# Designing a nanobody against an Acinetobacter DUF4377 protein

How do you cover a protein's greasy side chains without cutting its polar groups off from water and leaving them unpaired? That is the problem posed by this site on the DUF4377 domain-containing protein of Acinetobacter stercoris, where aromatic and charged residues mingle across strands and loops. All structures and effects here are model predictions, untested by experiment.

The target sequence: MKYFIFSLLIPLTGLICTQTQASPSNNYKTVYFEIAPHTKKCTGEGTFNCLQVKELKYNHGKKVYLDKNWKSFYGNIQGFTHNPKQVNIVKLKEYKVHNPPADASSLRYELDKIIEQKSIQ

The starting nanobody: QVQLQESGGGLVQAGGSLRVSCAASGRTFSFAFMAWFRQAPGKEREFLAAMFWDGGANYGDSVRGRFTISRDYAKNSVDLQLDGLRPEDTAVYYCAAVRLLKDRSFERGKHYWGQGTQVTVSS

Here is the predicted structure of the unmutated complex.
């Protein structure tokens, strides 16, 4: 290689102050919960109740439960309102929170769609 | 160890309002949720409201529409606005927090209680 680097210092001044606003990544994982009509006390004291949940996935359009028994869900599902007369299967967006505060969950859940809803008597 | 301290209780006439506050010692709003309970003599602690770390809120049926939970980032506190107070709202109001294990929303974490603040509603 036998050519010199040009000192081409054409002033690029005043050219570009495009501040690209950093958008947070919207990367999420799709998960499915079945949500029971009943709730269960989960703090050991008082009357606070947690949603009872079974995790599931779909293989070739068929439900595959990852849990045999209901388990307490200590988080929040943004956009979901629990109804004690319904069983719901919900499709959720699960986000991993980058750099969560200490002692916080690193997972956040938003309702994407109600897949199934069955009223109970 | 984390400690919770309630403040803002007192005596108020029926129909009045109070604001109770819960401050955590240290620098954390990092609990899975912070919640308000109350306990009248001879009764179990009753859930009033919860504030999740993601900004979600839930309310107990007895106080829905009258009480409002909020977060004050400047004061590092979780507050409960008590409106339309009635004599049956007389109780000790407790703050609680629940820590979750990282990356898990299905495992019970450590639970913290404050000392309580008295709210007395006279007719």
């Amino acid at each position: 290689m036998k050519y010199f680097i040009f000192s081409l210092l054409i002033p690029l001044t005043g050219l570009i102050c495009t501040q690209t606003q950093a958008s947070p990544s919207n990367n999420y994982k799709t998960v499915y919960f079945e949500i029971a009509p009943h709730t269960k006390k989960c703090t050991g004291e008082g009357t606070f109740n947690c949603l009872q949940v079974k995790e599931l996935k779909y293989n070739h359009g068929k439900k595959v439960y990852l849990d045999k028994n209901w388990k307490s869900f200590y988080g929040n599902i943004q956009g979901f309102t629990h109804n004690p007369k319904q069983v719901n299967i919900v499709k959720l967006k699960e986000y991993k929170v980058h750099n969560p505060p200490a002692d916080a969950s690193s997972l956040r859940y938003e309702l994407d769609k109600i897949i199934e809803q069955k009223s109970i008597q | 160890q984390v400690q919770l301290q309630e403040s803002g209780g007192g005596l108020v006439q029926a129909g009045g309002s109070l604001r109770v506050s819960c401050a955590a010692s240290g620098r954390t709003f990092s609990f899975a949720f912070m919640a308000w309970f109350r306990q009248a003599p001879g009764k179990e602690r009753e859930f009033l409201a919860a504030m999740f770390w993601d900004g979600g809120a839930n309310y107990g049926d007895s106080v829905r529409g009258r009480f409002t939970i909020s977060r004050d980032y400047a004061k590092n506190s979780v507050d409960l606005q008590l409106d339309g107070l009635r004599p049956e709202d007389t109780a000790v109001y407790y703050c609680a927090a629940v820590r979750l294990l990282k990356d898990r929303s299905f495992e019970r974490g450590k639970h913290y209680w404050g000392q309580g603040t008295q709210v007395t509603v006279s007719s």

Numbering runs sequentially along each chain, without an antibody numbering scheme. Each design changes the best binder so far, called the parent sequence, and is compared with it.

1. What happens when the binder's Phe52 goes to Leu and Ser105 to Asp? Phe52, in CDR2, rests on target Gly75 and Asn76, while Ser105, in CDR3, touches target Phe73 and shares a backbone hydrogen bond with Tyr74. The design is predicted to bind worse, and the parent sequence stays. No reliable pose emerges, so either the lost ring or the added charge could be responsible.

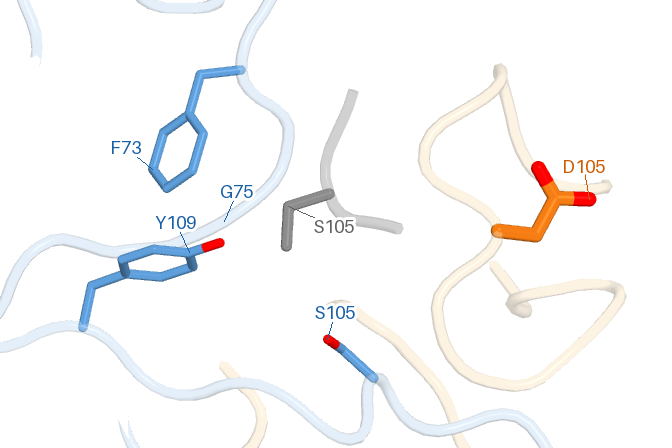
Ser105 to Asp, overlaid on the parent's pose near target Phe73, Gly75 and Tyr109, with the old side chain gray, the new one orange and target residues blue. These views use one predicted model apiece and draw its polar contacts as dashes; the discussion ignores those that don't recur across predictions.

2. How about changing the binder's Glu107 to Phe? This CDR3 glutamate only grazes target Tyr74. The modelled interaction gets much stronger, and this becomes the parent sequence. The new ring settles against target Phe33, Val53, Glu55, Lys71 and Phe73, a pocket previously held by binder Phe106. Phe106 moves over to target Phe73, Gly75, Leu107 and Tyr109, taking over the backbone bond to Tyr74 from binder Ser105. The likely benefit is that neighboring rings now cover adjoining, largely nonpolar patches.

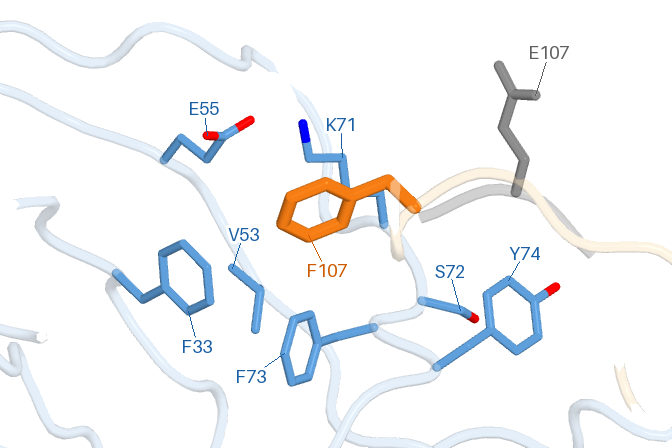
Glu107 to Phe, with target Phe33, Val53, Glu55, Lys71 and Phe73.

3. Can the binder's CDR1 take Phe29 to Leu, Ser30 to Asp and Phe33 to Ile? The first two brush target Asp103, and Phe33 lies against target Thr43, Phe48 and Tyr74. The combination is predicted to impair binding severely and is dropped. Its placement is uncertain, but removing a well-packed ring and putting an acid near another acid are both plausible costs.

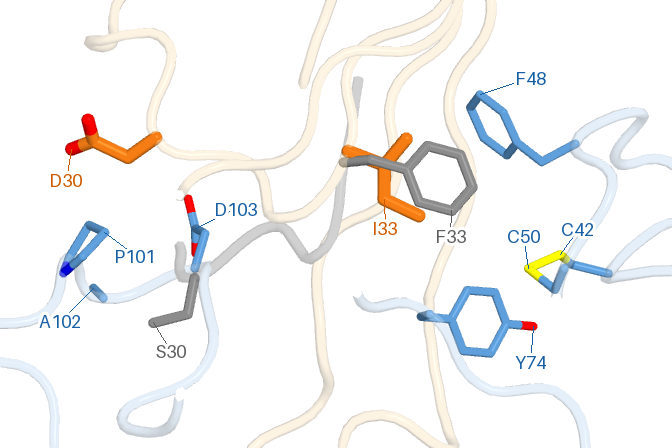
Phe33 to Ile and Ser30 to Asp, with target Phe48, Tyr74 and Asp103.

4. What if binder Phe33 to Ile comes with Gly109 to Thr and His111 to Glu, both in CDR3? Besides the Phe33 contacts just described, Gly109 skims target Tyr74 and His111 leans on target Thr43 and Gly44. This design ranks far worse and is set aside, with no dependable pose. The change at 33 is shared with the previous design, which makes it a suspect without proving the case.

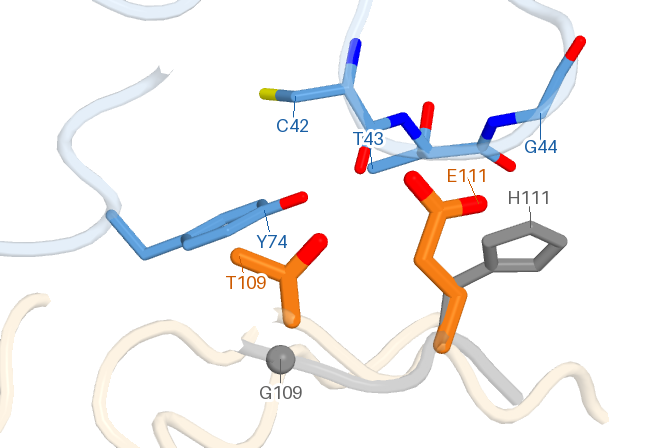
His111 to Glu and Gly109 to Thr, overlaid on the parent's pose near target Thr43, Gly44 and Tyr74.

5. What comes of binder Ser30 to Gly, Phe106 to Leu and Phe107 to Met? Ser30 is marginal, near target Asp103, while the rings cover the target's Tyr109 patch and Val53 pocket, respectively. The modelled interaction gets weaker, so the parent sequence stands. Leu106 keeps most of its predecessor's contacts, but Met107 holds only target Phe33 and Val53. A less completely filled pocket is a reasonable explanation, though the changes are not separated.

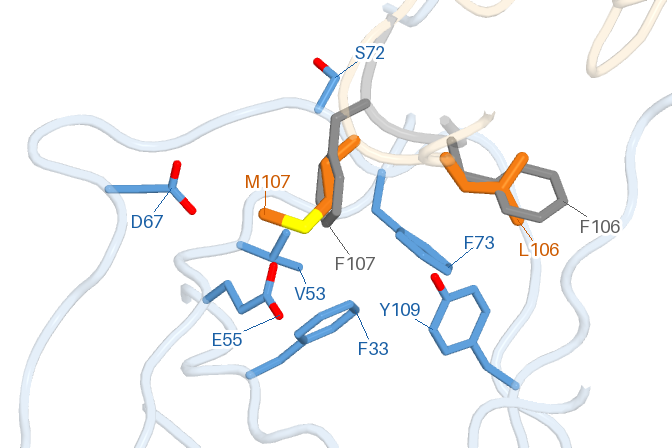
Phe106 to Leu and Phe107 to Met, with target Phe33, Val53, Phe73 and Tyr109.

6. How does the binder fare with Ala32 to Leu, Arg104 to Tyr and Phe107 to Leu? Ala32, in CDR1, sits against target Tyr74; Arg104, in CDR3, lightly touches target Ala102 and Ser105; Phe107 fills the pocket. It is predicted to bind much worse and is not kept. Without a trustworthy pose, crowding at 32 and a poorer fit at 107 remain guesses.

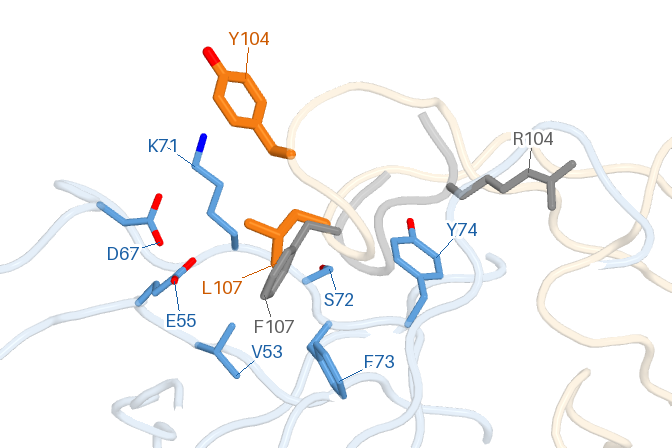
Phe107 to Leu and Arg104 to Tyr, with target Val53, Glu55, Lys71 and Phe73.

7. What about binder Phe33 to Leu, Phe107 to Tyr and Gly109 to Val? Phe33 spans target Thr43, Phe48 and Tyr74, Phe107 occupies the pocket, and Gly109 is just within reach of target Tyr74. The design ranks far worse and is discarded. Val109 now presses on that tyrosine, but Leu33 keeps only target Phe48 and Tyr107 only target Lys71. Even with new salt bridges from binder Arg104 to target Glu55 and Glu94, the lost packing seems to dominate. The pocket may have no room for a hydroxyl.

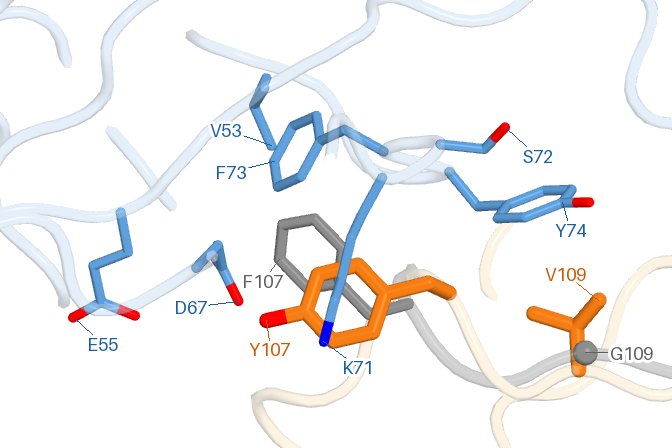
Phe107 to Tyr and Gly109 to Val, with target Val53, Lys71, Phe73 and Tyr74.

8. Does it matter if the binder's Val98 goes to Leu and Arg108 to Val? Both CDR3 residues meet target Tyr74, the valine closely and the arginine faintly. Predicted binding is much worse, and neither change survives. The model finds no convincing pose, so contacts cannot explain the result.

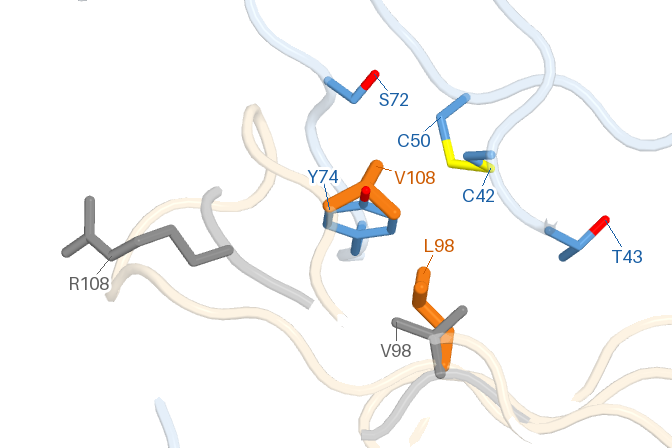
Val98 to Leu and Arg108 to Val, overlaid on the parent's pose near target Thr43 and Tyr74.

9. What follows from binder Arg104 to Lys and Gly109 to Leu? Arg104 has only glancing contact with target Ala102 and Ser105, as does Gly109 with target Tyr74. The modelled interaction gets far weaker, with no settled pose, and the parent sequence remains. Threonine, valine and leucine at 109 have all accompanied large losses, though never alone. Glycine may allow a backbone shape or close approach that they cannot.

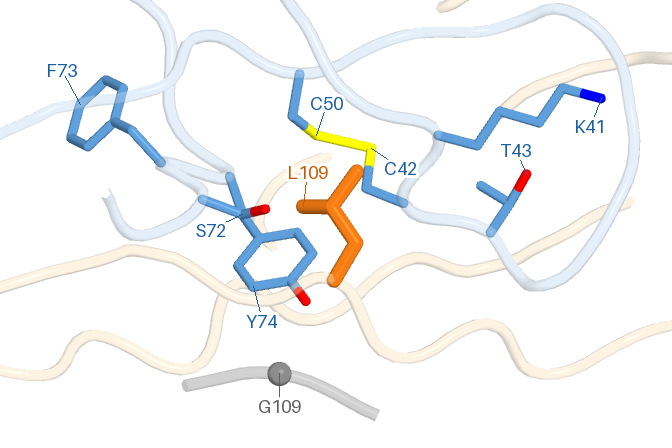
Gly109 to Leu, overlaid on the parent's pose near target Thr43, Phe73 and Tyr74.

10. What is the effect of binder Trp53 to Val and Phe106 to Leu? Trp53, in CDR2, touches target Val97 and Ala104 and hydrogen bonds to Ser106 and the Leu107 backbone; Phe106 covers the target's Tyr109 patch. The pair is predicted to improve binding and becomes the parent sequence. Val53 only brushes target Leu107, while Leu106 keeps target Phe73, Gly75, Tyr109 and the Tyr74 backbone bond. Elsewhere, binder Phe33 gains target Cys42, and binder Ala96 and Trp113 gain target Thr43. The smaller residues may let the nanobody settle closer to that loop.

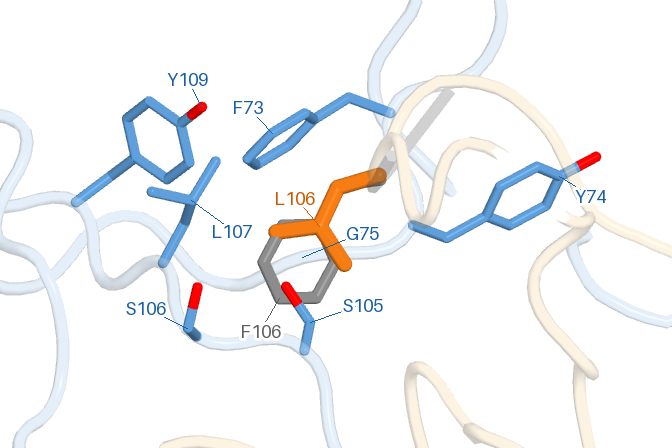
Phe106 to Leu, with target Phe73, Tyr74, Gly75 and Tyr109.

11. Where do binder Ser30 to Gly, Val53 to Trp and Leu106 to Tyr lead? Ser30 grazes target Asp103 and Ala104, Val53 grazes target Leu107, and Leu106 lies on target Phe73, Gly75 and Tyr109. The design ranks worse and is not adopted. Tyr106 adds hydrogen bonds to target Ser105 and the Leu107 backbone, while Trp53 and Gly30 make only faint contact. These contacts do not explain the decline.

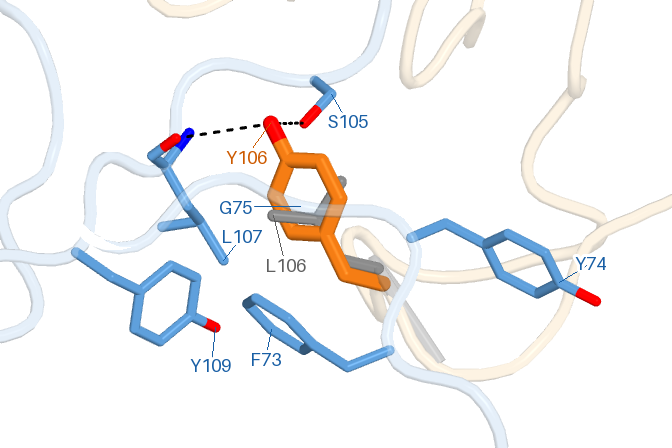
Leu106 to Tyr, with target Phe73, Ser105, Leu107 and Tyr109.

12. What do binder Phe33 to Glu and Leu100 to Phe do? Phe33 nestles among target Cys42, Thr43, Phe48 and Tyr74, while Leu100, in CDR3, has no consistent partner. The design is predicted to bind far worse and is dropped. The nanobody shifts: Phe100 finds target Tyr74, Gly75, Ala104 and Ser105, but Glu33 leaves its old neighbors, and framework contacts with target Gly46 and Thr47 vanish. Like isoleucine and leucine, glutamate probably cannot replace the broad ring at 33.

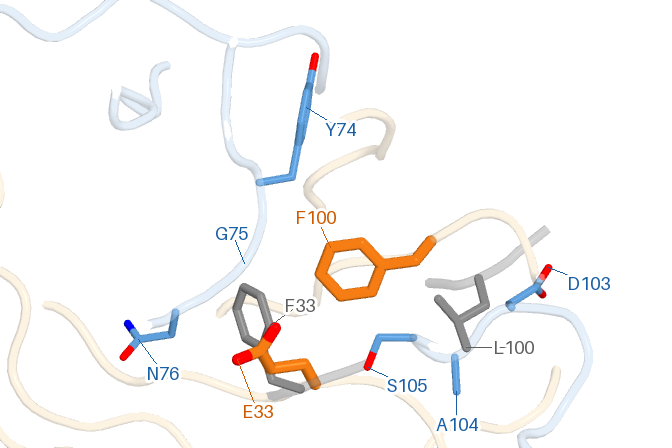
Phe33 to Glu and Leu100 to Phe, with the parent overlaid on the new pose near target Tyr74, Gly75 and Asp103.

13. How do binder Ala32 to Asp, Phe107 to Gln and His111 to Phe play out? Ala32 abuts target Tyr74, Phe107 sits in the pocket, and His111 hydrogen bonds to the target's Thr43 backbone. The modelled interaction weakens sharply, leaving the parent sequence in place. No pose is credible, but chemistry suggests reasons: polar groups replace nonpolar ones at 32 and 107, and a phenyl ring cannot donate histidine's hydrogen bond.

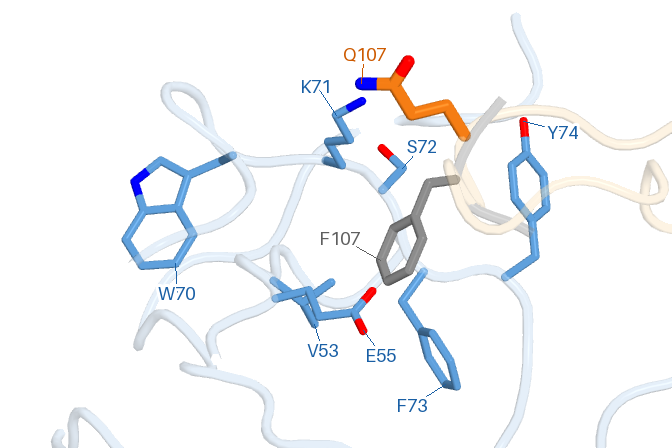
Phe107 to Gln, with target Val53, Glu55, Lys71 and Phe73.

14. What if binder Val53 to Trp and Leu106 to Tyr come with Ser105 to Asp? Val53 brushes target Leu107, Leu106 covers the target's Tyr109 patch, and Ser105 has no lasting contact. This design is predicted to bind better and becomes the parent sequence. Trp53 hydrogen bonds to target Asn99, Asp103 and Ser106. Tyr106 covers the patch and bonds to the backbones of target Tyr74 and Leu107, while Asp105 has no steady partner. Compared with design 11, this one keeps Ser30 and adds Asp105, so either could account for the difference, perhaps by shaping a loop.

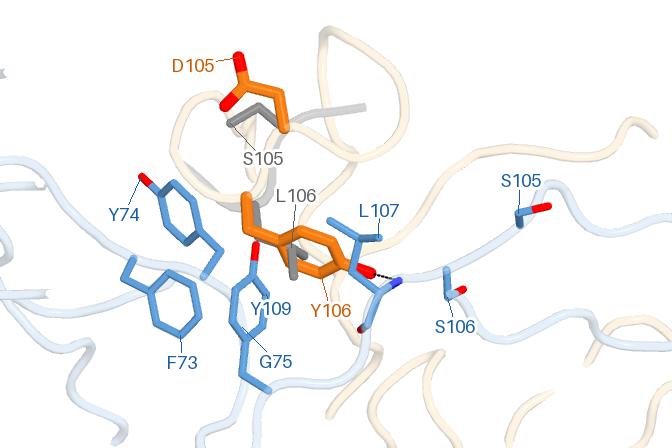
Leu106 to Tyr and Ser105 to Asp, with target Phe73, Tyr74, Leu107 and Tyr109.

15. Can the binder accommodate Asp54 to Glu, Asp103 to Glu and Phe107 to Ile? Asp54, in CDR2, lies against target Arg108; Asp103, in CDR3, skims target Ala104; Phe107 holds the pocket. The changes are predicted to impair binding greatly and are left behind. In a shifted pose, Ile107 only grazes the pocket's edge, Glu54 leaves the arginine, and binder Arg71 loses its salt bridge to target Asp103. Branched isoleucine may fit poorly, though the longer acids could contribute.

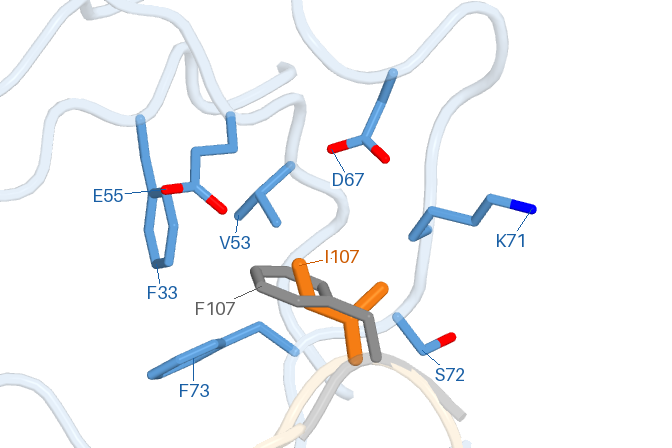
Phe107 to Ile, with target Phe33, Val53, Lys71 and Phe73.

16. What does binder Phe107 to Met do by itself? The ring touches target Phe33, Val53, Glu55, Lys71 and Phe73. The design ranks worse, so phenylalanine stays. Methionine keeps target Phe33, Val53 and Lys71 but misses Glu55 and Phe73. Since nothing else changes, this suggests that being greasy is not enough and that the pocket suits a broad, flat ring.

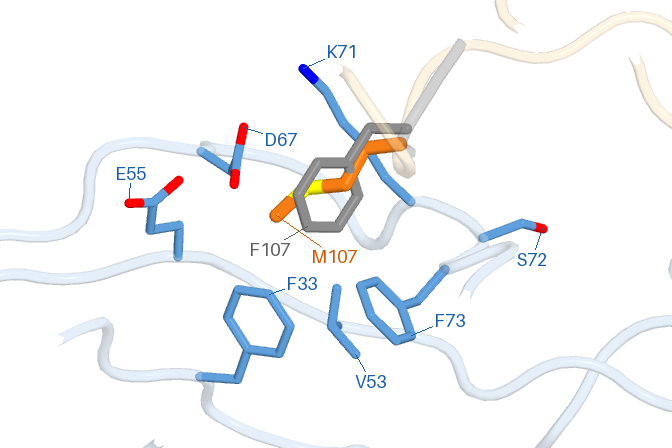
Phe107 to Met, with target Phe33, Val53, Glu55, Lys71 and Phe73.

17. How about binder Gly56 to Gln, Val98 to Ile and Phe107 to Gln? Gly56, in CDR2, has no regular contact, Val98 rests on target Tyr74, and Phe107 fills the pocket. The modelled interaction gets much weaker, and the parent sequence is retained. Gln56 hydrogen bonds to target Asn76, Ile98 adds target Thr43, and Gln107 bonds to target Glu55 but loses Phe73. These gains probably cannot repay putting a polar amide among nonpolar side chains.

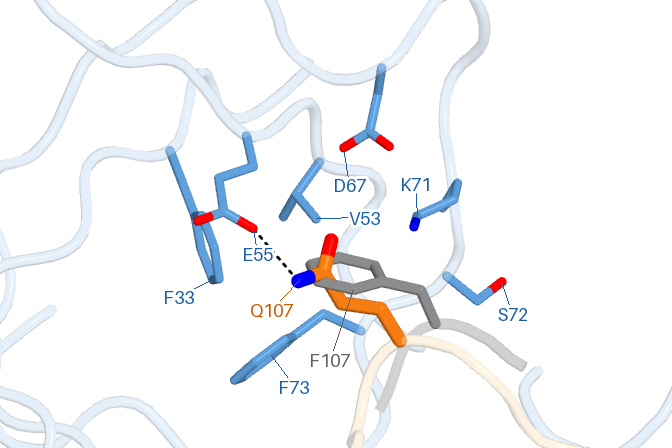
Phe107 to Gln, with target Phe33, Val53, Glu55 and Phe73.

The best overall is design 14, which is predicted to bind far better than the starting nanobody and has a confidently modelled interface. Its net changes are Ser105 to Asp, Phe106 to Tyr and Glu107 to Phe.

Its sequence: QVQLQESGGGLVQAGGSLRVSCAASGRTFSFAFMAWFRQAPGKEREFLAAMFWDGGANYGDSVRGRFTISRDYAKNSVDLQLDGLRPEDTAVYYCAAVRLLKDRDYFRGKHYWGQGTQVTVSS

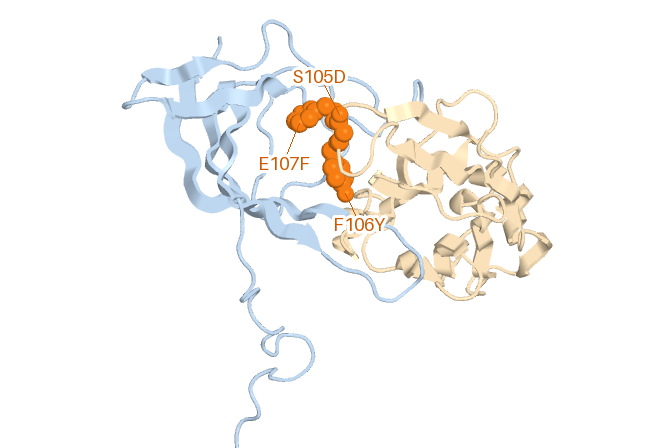
The whole final complex, with the target pale blue, the binder pale orange and side chains that differ from the start as orange spheres.

So what does this target want? Above all, the predictions favor phenylalanine at binder position 107, in the pocket formed by target Phe33, Val53, Glu55, Lys71 and Phe73. Next door, position 106 takes a sizeable hydrophobic or aromatic residue whose backbone pairs with target Tyr74. Phenylalanine, leucine and tyrosine each serve in a leading design, with tyrosine also bonding to the target's Leu107 backbone.

The favored binder also surrounds target Phe48 with Phe33, Phe37, Phe47 and Phe52, sets compact Ala32 and Val98 against target Tyr74, and offers His111 and Trp113 as hydrogen-bond partners to the target's Thr43 backbone. Its Glu44, Arg45 and Arg71 form salt bridges with target Lys41, Glu45 and Asp103, respectively. Position 53 accepts tryptophan or valine, depending on the rest of the sequence.

The predictions argue against replacing the ring at binder position 107 and, less directly because those changes came in groups, against replacing Phe33 or enlarging Gly109. They also discourage trading snug aromatic packing for extra hydrogen bonds or salt bridges.